The site on this CoA-binding protein from a Gammaproteobacteria bacterium posed a problem of mixed chemistry. Small and aliphatic side chains lay among arginines and lysines, so a binder had to cover nonpolar surface while accommodating positive charge. The starting design was a 79-residue minibinder.

Target sequence: MDSNQESDLQTAEHFRKTRTIAIVGMSADPARASHGVGKYLASYYKIIPVNPDCQAILGYPCYPSISAITEPVDFINIFQRSERVTLFVEEARAKKPAVFWMQLGIRSPVARQALEEAGITVVENQCTKIEHARLNRMGLL

Starting binder sequence: MEKLKIIVINQANKSDSVELTFTFKTEEALEKFLKEAEKRLKKVLSRKDAPKNAYQETVDMLVDIADESPDIDLDIKRN

Backbone model:
């Protein structure tokens, strides 16, 4: 079993165990990646948009922050610029998701280290929609 | 069988890129891909902030087109 297949199996397990995904920086604008990814994921999961500038997106109530969410969150998907990701670390640690996933073009070694020390699986620089669709086609989901 | 390689470069961090290698079973599949990509790229670029940050949108859009066709194989390499 090569390292790519092992990583795919681990990622697939996280998706299979997930029920609720908080999407930090989800946009109401259909032209934005955060909207399209959220719409895709909403077919498979309960989606919680985190956006202080919106009341609702795709019929889902928006929350102003991760901390404002009062229900369990299994998976946090971040659409924030790399330099802003650390602003969400303490809220994420308190929420204790299984996964903290930084989208394509987003990396933060500081956030990754802090979150991994708290036992949270961190993914950087990947698109949840691309990986979910690919794993689903492979029959792993 | 035709191959097309597209490299999408993150304008916010130019060391950051995705290399998309498309393999088309037919010339027709390639032509359909090019027409659809042009159409969707216009929508991506019509946003006010497109010059600064269309990286995720562009990559996702190109992957979506490939995923929608049984005649296109796609290999993705990230830097």
């Amino acid at each position: 079993m090569d390292s790519n297949q092992e990583s795919d199996l681990q990622t697939a397990e996280h998706f299979r165990k997930t029920r609720t995904i908080a999407i930090v920086g989800m946009s109401a604008d259909p032209a934005r990646a955060s909207h399209g990814v959220g719409k895709y994921l909403a077919s498979y999961y309960k989606i919680i948009p985190v956006n202080p500038d919106c009341q609702a997106i795709l019929g889902y109530p928006c929350y102003p922050s991760i901390s404002a969410i009062t229900e369990p969150v299994d998976f946090i998907n971040i659409f924030q610029r790399s330099e802003r990701v650390t602003l969400f670390v303490e809220e994420a640690r308190a929420k204790k998701p299984a996964v903290f996933w930084m989208q394509l073009g987003i990396r933060s070694p500081v956030a990754r280290q802090a979150l991994e020390e708290a036992g949270i699986t961190v993914v950087e620089n990947q698109c949840t929609k691309i990986e979910h669709a690919r794993l689903n086609r492979m029959g792993l989901l | 069988m035709e191959k097309l390689k597209i490299i999408v470069i993150n304008q916010a961090n130019k060391s950051d890129s995705v290399e998309l290698t498309f393999t088309f079973k037919t010339e027709e599949a390639l032509e359909k891909f090019l027409k659809e990509a042009e159409k969707r790229l216009k929508k991506v670029l019509s946003r006010k902030d497109a010059p600064k940050n269309a990286y995720q949108e562009t990559v996702d859009m190109l992957v979506d087109i490939a995923d929608e066709s049984p005649d296109i194989d796609l290999d993705i390499k990230r830097n």

All structures were models, and every effect on binding came from computation rather than experiment. Each mutant was made from the running best and compared with it.

## Mutant 1: R47W

R47W was predicted to bind better and became the running best. In a binder loop, R47 had lain against target A31 and R32, bringing two positive charges together. Tryptophan covered the same residues with a neutral ring, probably relieving repulsion. Contacts also shifted elsewhere: binder D60 reached target A33 and K129, and binder I76 met target I130, while others were lost.

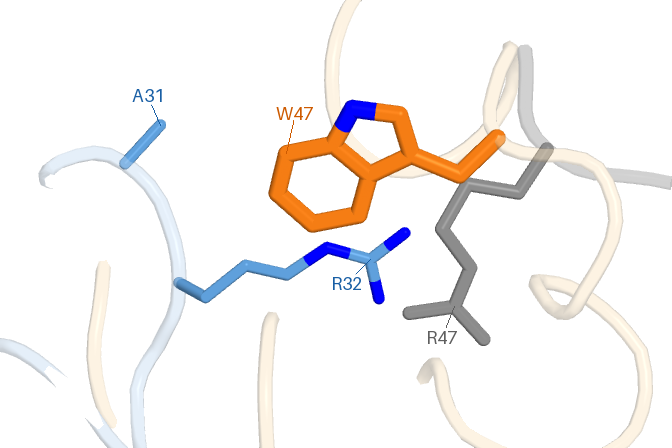
R47W beside target A31 and R32, with the old binder laid onto the new pose, the old side chain gray, the new one orange and target residues blue. Here and below, any dashes link polar atoms that lie close in one sampled model; the discussion ignores those that don't recur across predictions.

## Mutant 2: D16V/Y55F

With D16V/Y55F, computed binding went down sharply. Valine in the binder loop gave up the salt bridge from D16 to target R107 and its hydrogen bond to N125. In helix 2, F55 still lay against target L104 and G105 but lacked the tyrosine hydroxyl. The lost polar contacts offered a plausible cause, although the mutations were not tested separately.

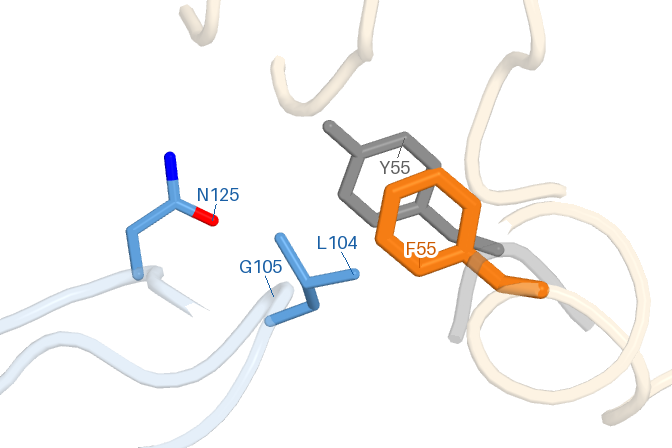
Y55F with target L104, G105 and N125.

## Mutant 3: E57Y

E57Y was a much poorer predicted binder. From helix 2, E57 had formed a salt bridge with target R32 and a hydrogen bond to the A33 backbone. Tyrosine only grazed target A31 and A33, suggesting that a bulky neutral ring could not replace a carboxylate serving both partners.

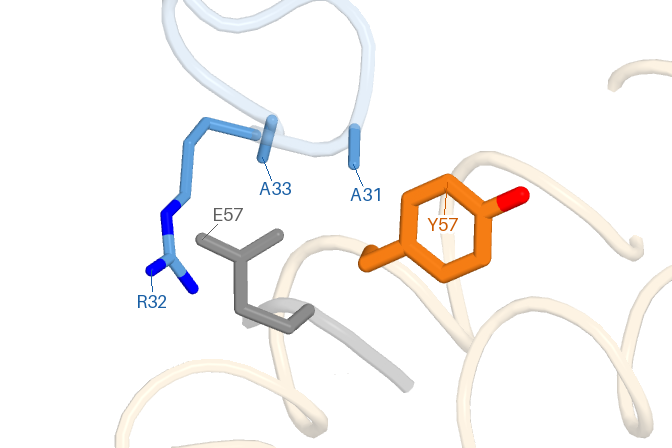
E57Y with target A31, R32 and A33.

## Mutant 4: K43R/R78Q

Predicted binding was stronger for K43R/R78Q, which was carried forward. In helix 1, R43 made fuller contact with target A31 than lysine had. In strand 3, R78 had paired with target E131 but also sat near the positive R134. Q78 avoided that likely repulsion, hydrogen-bonded to target E131 and the C127 backbone, and lay against Q126 and I130. This mutant alone could not apportion the gain.

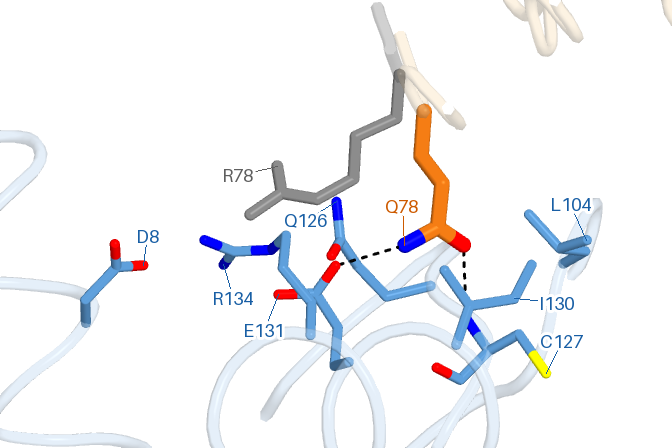
R78Q with target residues including Q126, C127, I130, E131 and R134.

## Mutant 5: K52G

K52G left computed binding essentially unchanged and was not kept. Glycine in helix 2 removed both the contact with target R81 and the pairing of like charges, effects that may have offset each other. Binder R43 also lost touch with target A31.

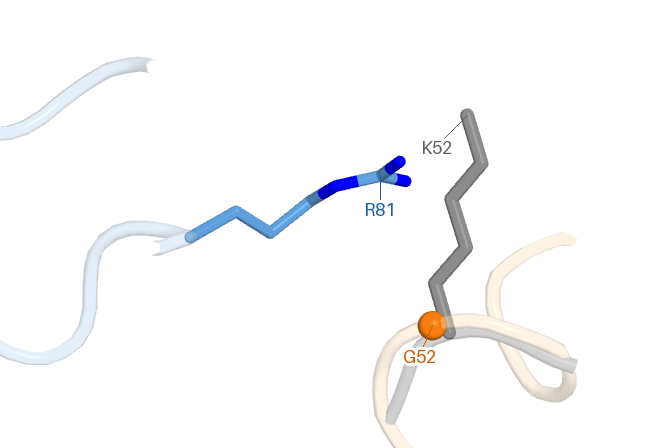
K52G with target R81.

## Mutant 6: K32N/K48D

K32N/K48D was predicted to bind about as well as the running best. Neither binder position, one in helix 1 and one in a loop, held a steady target contact before or after. Making the binder more negative away from the interface brought no evident benefit.

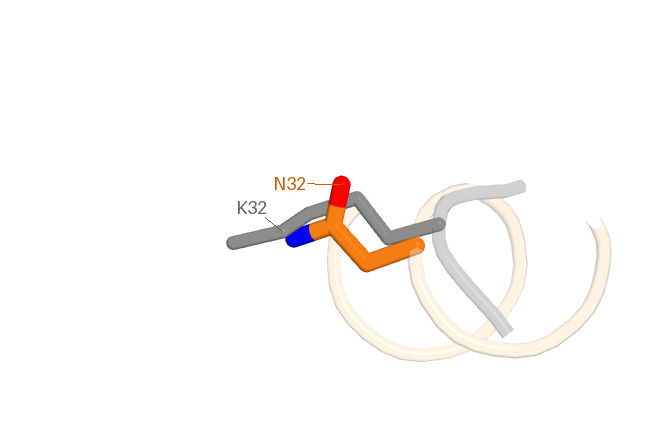
K32N, with no target residue close enough to be drawn.

## Mutant 7: D16E/D49E

D16E/D49E was predicted to bind worse. Both lengthened loop residues kept their salt bridges, E16 with target R107 and E49 with target R32. E16 still touched target N125 but lost the hydrogen bond to it. Preserving charge was therefore insufficient, and the contacts did not clearly explain the decline.

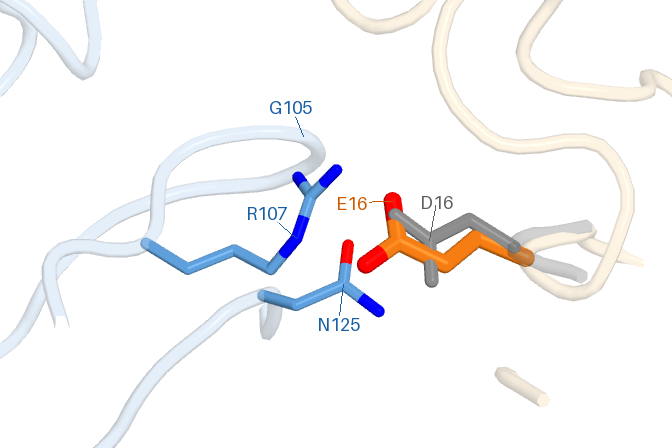
D16E with target G105, R107 and N125.

## Mutant 8: D60V

Computed binding went up with D60V, the new running best. In helix 2, D60 had rested against target A33, and its salt bridge to K129 had disappeared in mutant 4. Valine contacted both A33 and V37 of the target, probably suiting this nonpolar patch better than an unpaired carboxylate.

Elsewhere, binder Q56 gained a hydrogen bond to target Q103, and binder V63 met target I130. Binder Q78 moved its backbone partner from target C127 to N125, while binder D16 lost its hydrogen bond to N125.

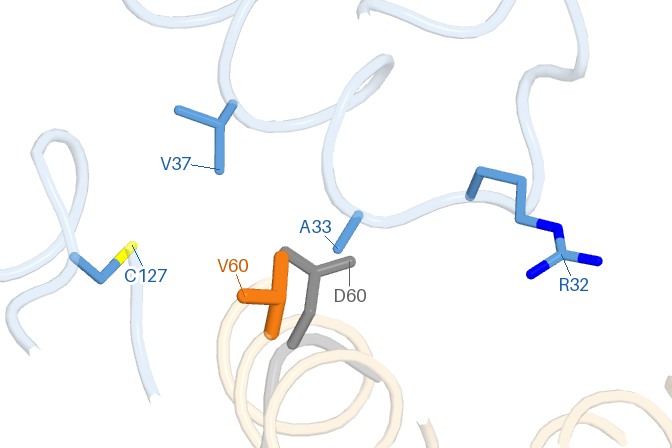
D60V with target R32, A33, V37 and C127.

## Mutant 9: R43K

The reversion R43K made no appreciable difference to predicted binding, and R43 stayed. Either side chain could rest against target A31. This suggested that R78Q had supplied most of the gain in mutant 4, although the background now included V60.

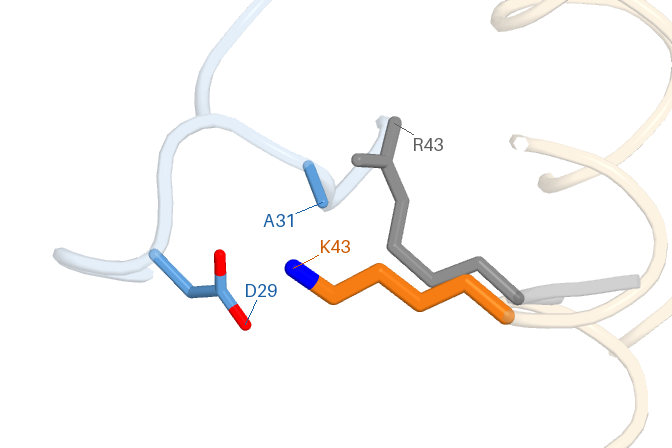
R43K with target D29 and A31.

## Mutant 10: Q56L

Q56L was a comparable predicted binder and was not adopted. Leucine in helix 2 preserved the contacts with target A33, F79, Q103 and L104 but could not hydrogen-bond to Q103. That bond appeared dispensable when a nonpolar side chain filled the space.

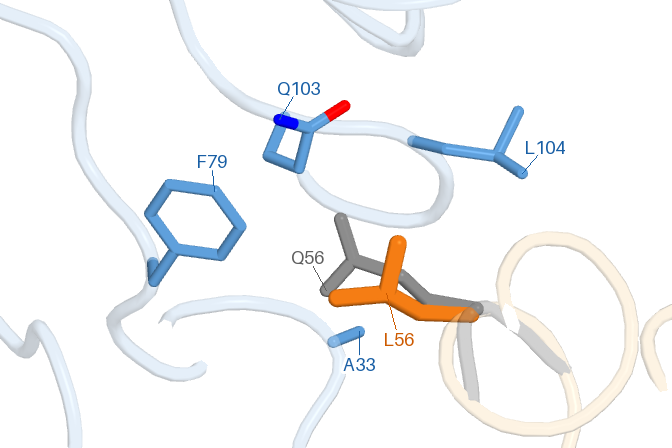
Q56L with target A33, F79, Q103 and L104.

## Mutant 11: Y55K

Predicted binding was far weaker with Y55K. The tyrosine ring had covered target L104 and G105, whereas lysine only brushed N125. Glycine leaves the backbone exposed to a flat ring, and a flexible, charged chain was probably a poor substitute on that surface.

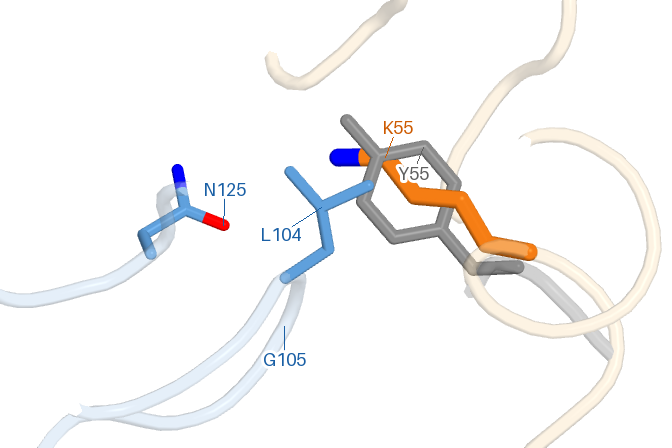
Y55K with target L104, G105 and N125.

## Mutant 12: I76Q

I76Q was predicted to bind far worse. From strand 3, I76 had made a hydrophobic contact with target I130. The mutant could not be placed reliably on the target, so its contacts were unknown. A polar amide may have disrupted that contact or the binder's own packing.

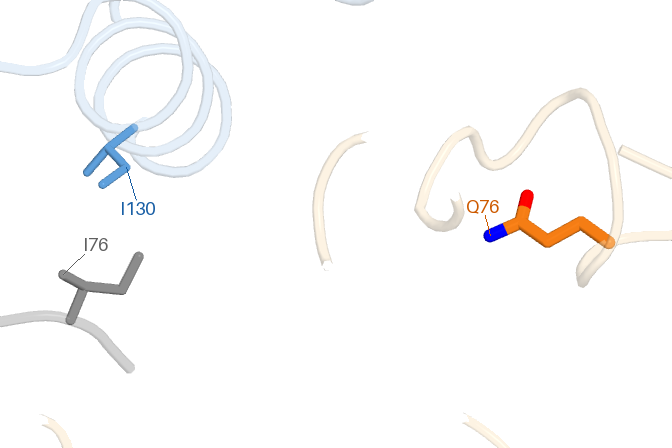
I76Q near target I130, with the mutant laid onto the earlier design's pose.

## Mutant 13: Q56T

Computed binding held level with Q56T, and glutamine was retained. The shorter threonine kept the hydrogen bond to target Q103 and the contact with L104, but no longer reached A33 or F79. Together with Q56L, this indicated a tolerant binder position.

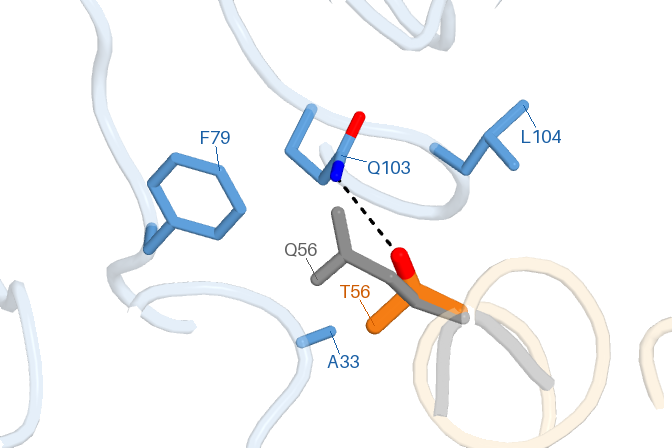
Q56T with target A33, F79, Q103 and L104.

## Mutant 14: D49S

D49S was predicted to bind about equally well and was set aside. Serine replaced the loop's salt bridge to target R32 with a hydrogen bond. A charge seemed unnecessary here, perhaps because binder E57 already paired with the same arginine.

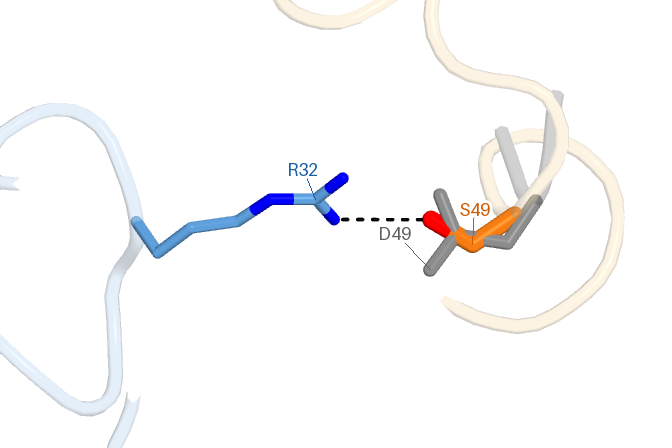
D49S with target R32.

## Mutant 15: D16E

On its own, D16E left predicted binding much as it was, and D16 remained. Both acids formed the salt bridge to target R107. The decline in mutant 7 might thus have come from D49E or the combination. However, D16 had since lost its hydrogen bond to target N125, so the comparison was imperfect.

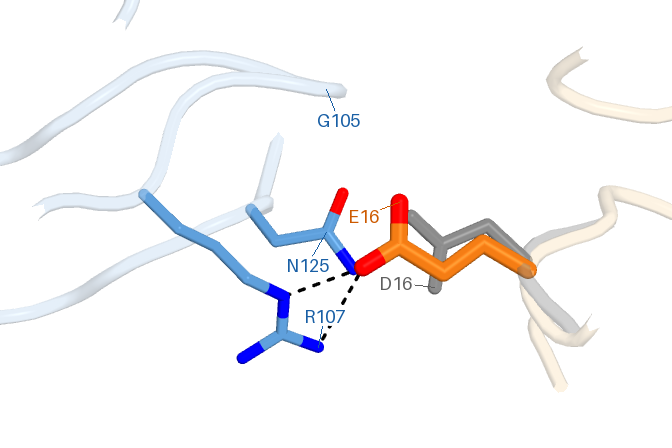
D16E with target G105, R107 and N125.

## Mutant 16: D64S

D64S had little effect on computed binding and was not carried forward. Serine in helix 2 gave up the salt bridge to target K129 and scarcely reached it. Binder D67 also paired with that lysine, which may have made D64 redundant.

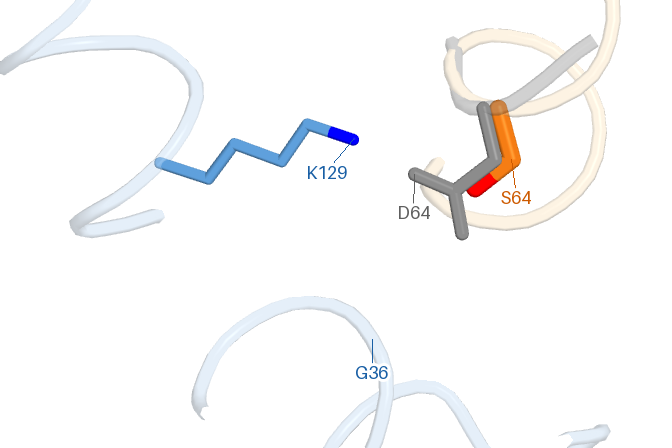
D64S with target G36 and K129.

## Mutant 17: V63A

V63A was a poorer predicted binder. Valine in helix 2 had lain against target I130, whereas alanine made no lasting target contact. Removing the two methyl groups probably left the isoleucine less well covered.

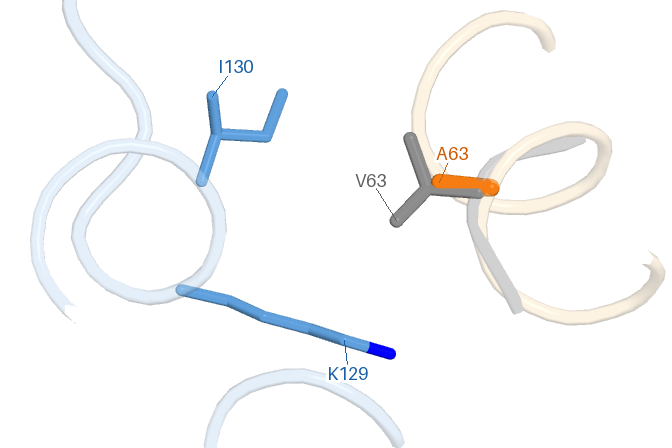
V63A with target K129 and I130.

## Mutant 18: V60M

Predicted binding was similar for V60M, so valine stayed. Methionine kept the contact with target A33 and exchanged V37 for C127 and I130, while binder V63 lost its contact with I130. The longer nonpolar chain appeared to redistribute the packing without improving it.

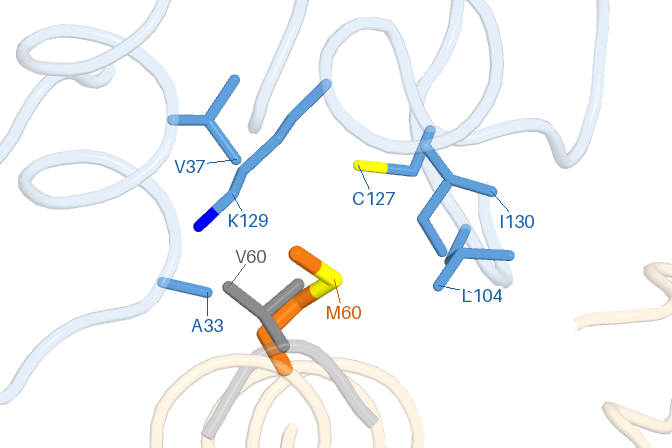
V60M with target A33, V37, L104, C127, K129 and I130.

## Mutant 19: Y55S

Computed binding went down steeply with Y55S. Serine removed the ring that had covered target L104 and G105, and modelling gave no dependable arrangement of the complex. Like Y55K, this pointed to a need for a broad aromatic surface, although the F55 double mutant left open whether the hydroxyl also mattered.

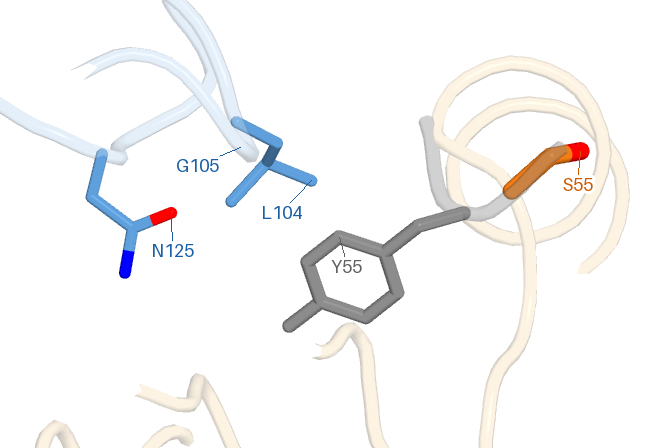
Y55S with target L104, G105 and N125.

## Final design and target preferences

The overall best was mutant 8, carrying K43R/R47W/D60V/R78Q. It was predicted to bind far better than the starting design, and its interface was modelled with confidence.

Final binder sequence: MEKLKIIVINQANKSDSVELTFTFKTEEALEKFLKEAEKRLKRVLSWKDAPKNAYQETVVMLVDIADESPDIDLDIKQN

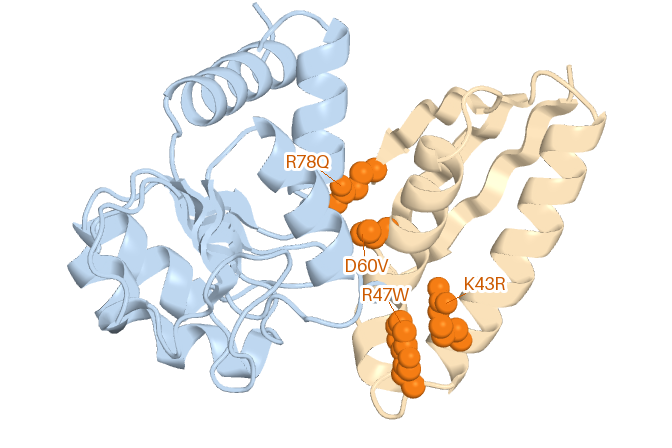
The final complex, with the target pale blue, the binder pale orange and side chains that differ from the start shown as orange spheres.

The predictions favored a nonpolar center: binder Y55 over target L104 and G105, valine or methionine at binder position 60 against target A33, and binder V63 and I76 against target I130. Around it, they favored binder E57 engaging target R32 and the A33 backbone, and probably an acid at binder position 16 for target R107. Neutral residues were preferred where binder arginines had approached target arginines, with tryptophan at 47 and, by inference, glutamine at 78.

Binder positions 43, 52, 56 and 64 tolerated the substitutions tried, and 49 accepted serine. The predictions argued against removing the ring at 55, replacing the carboxylate at 57 with an aromatic ring, shrinking V63, making position 76 polar, or lengthening both loop aspartates together.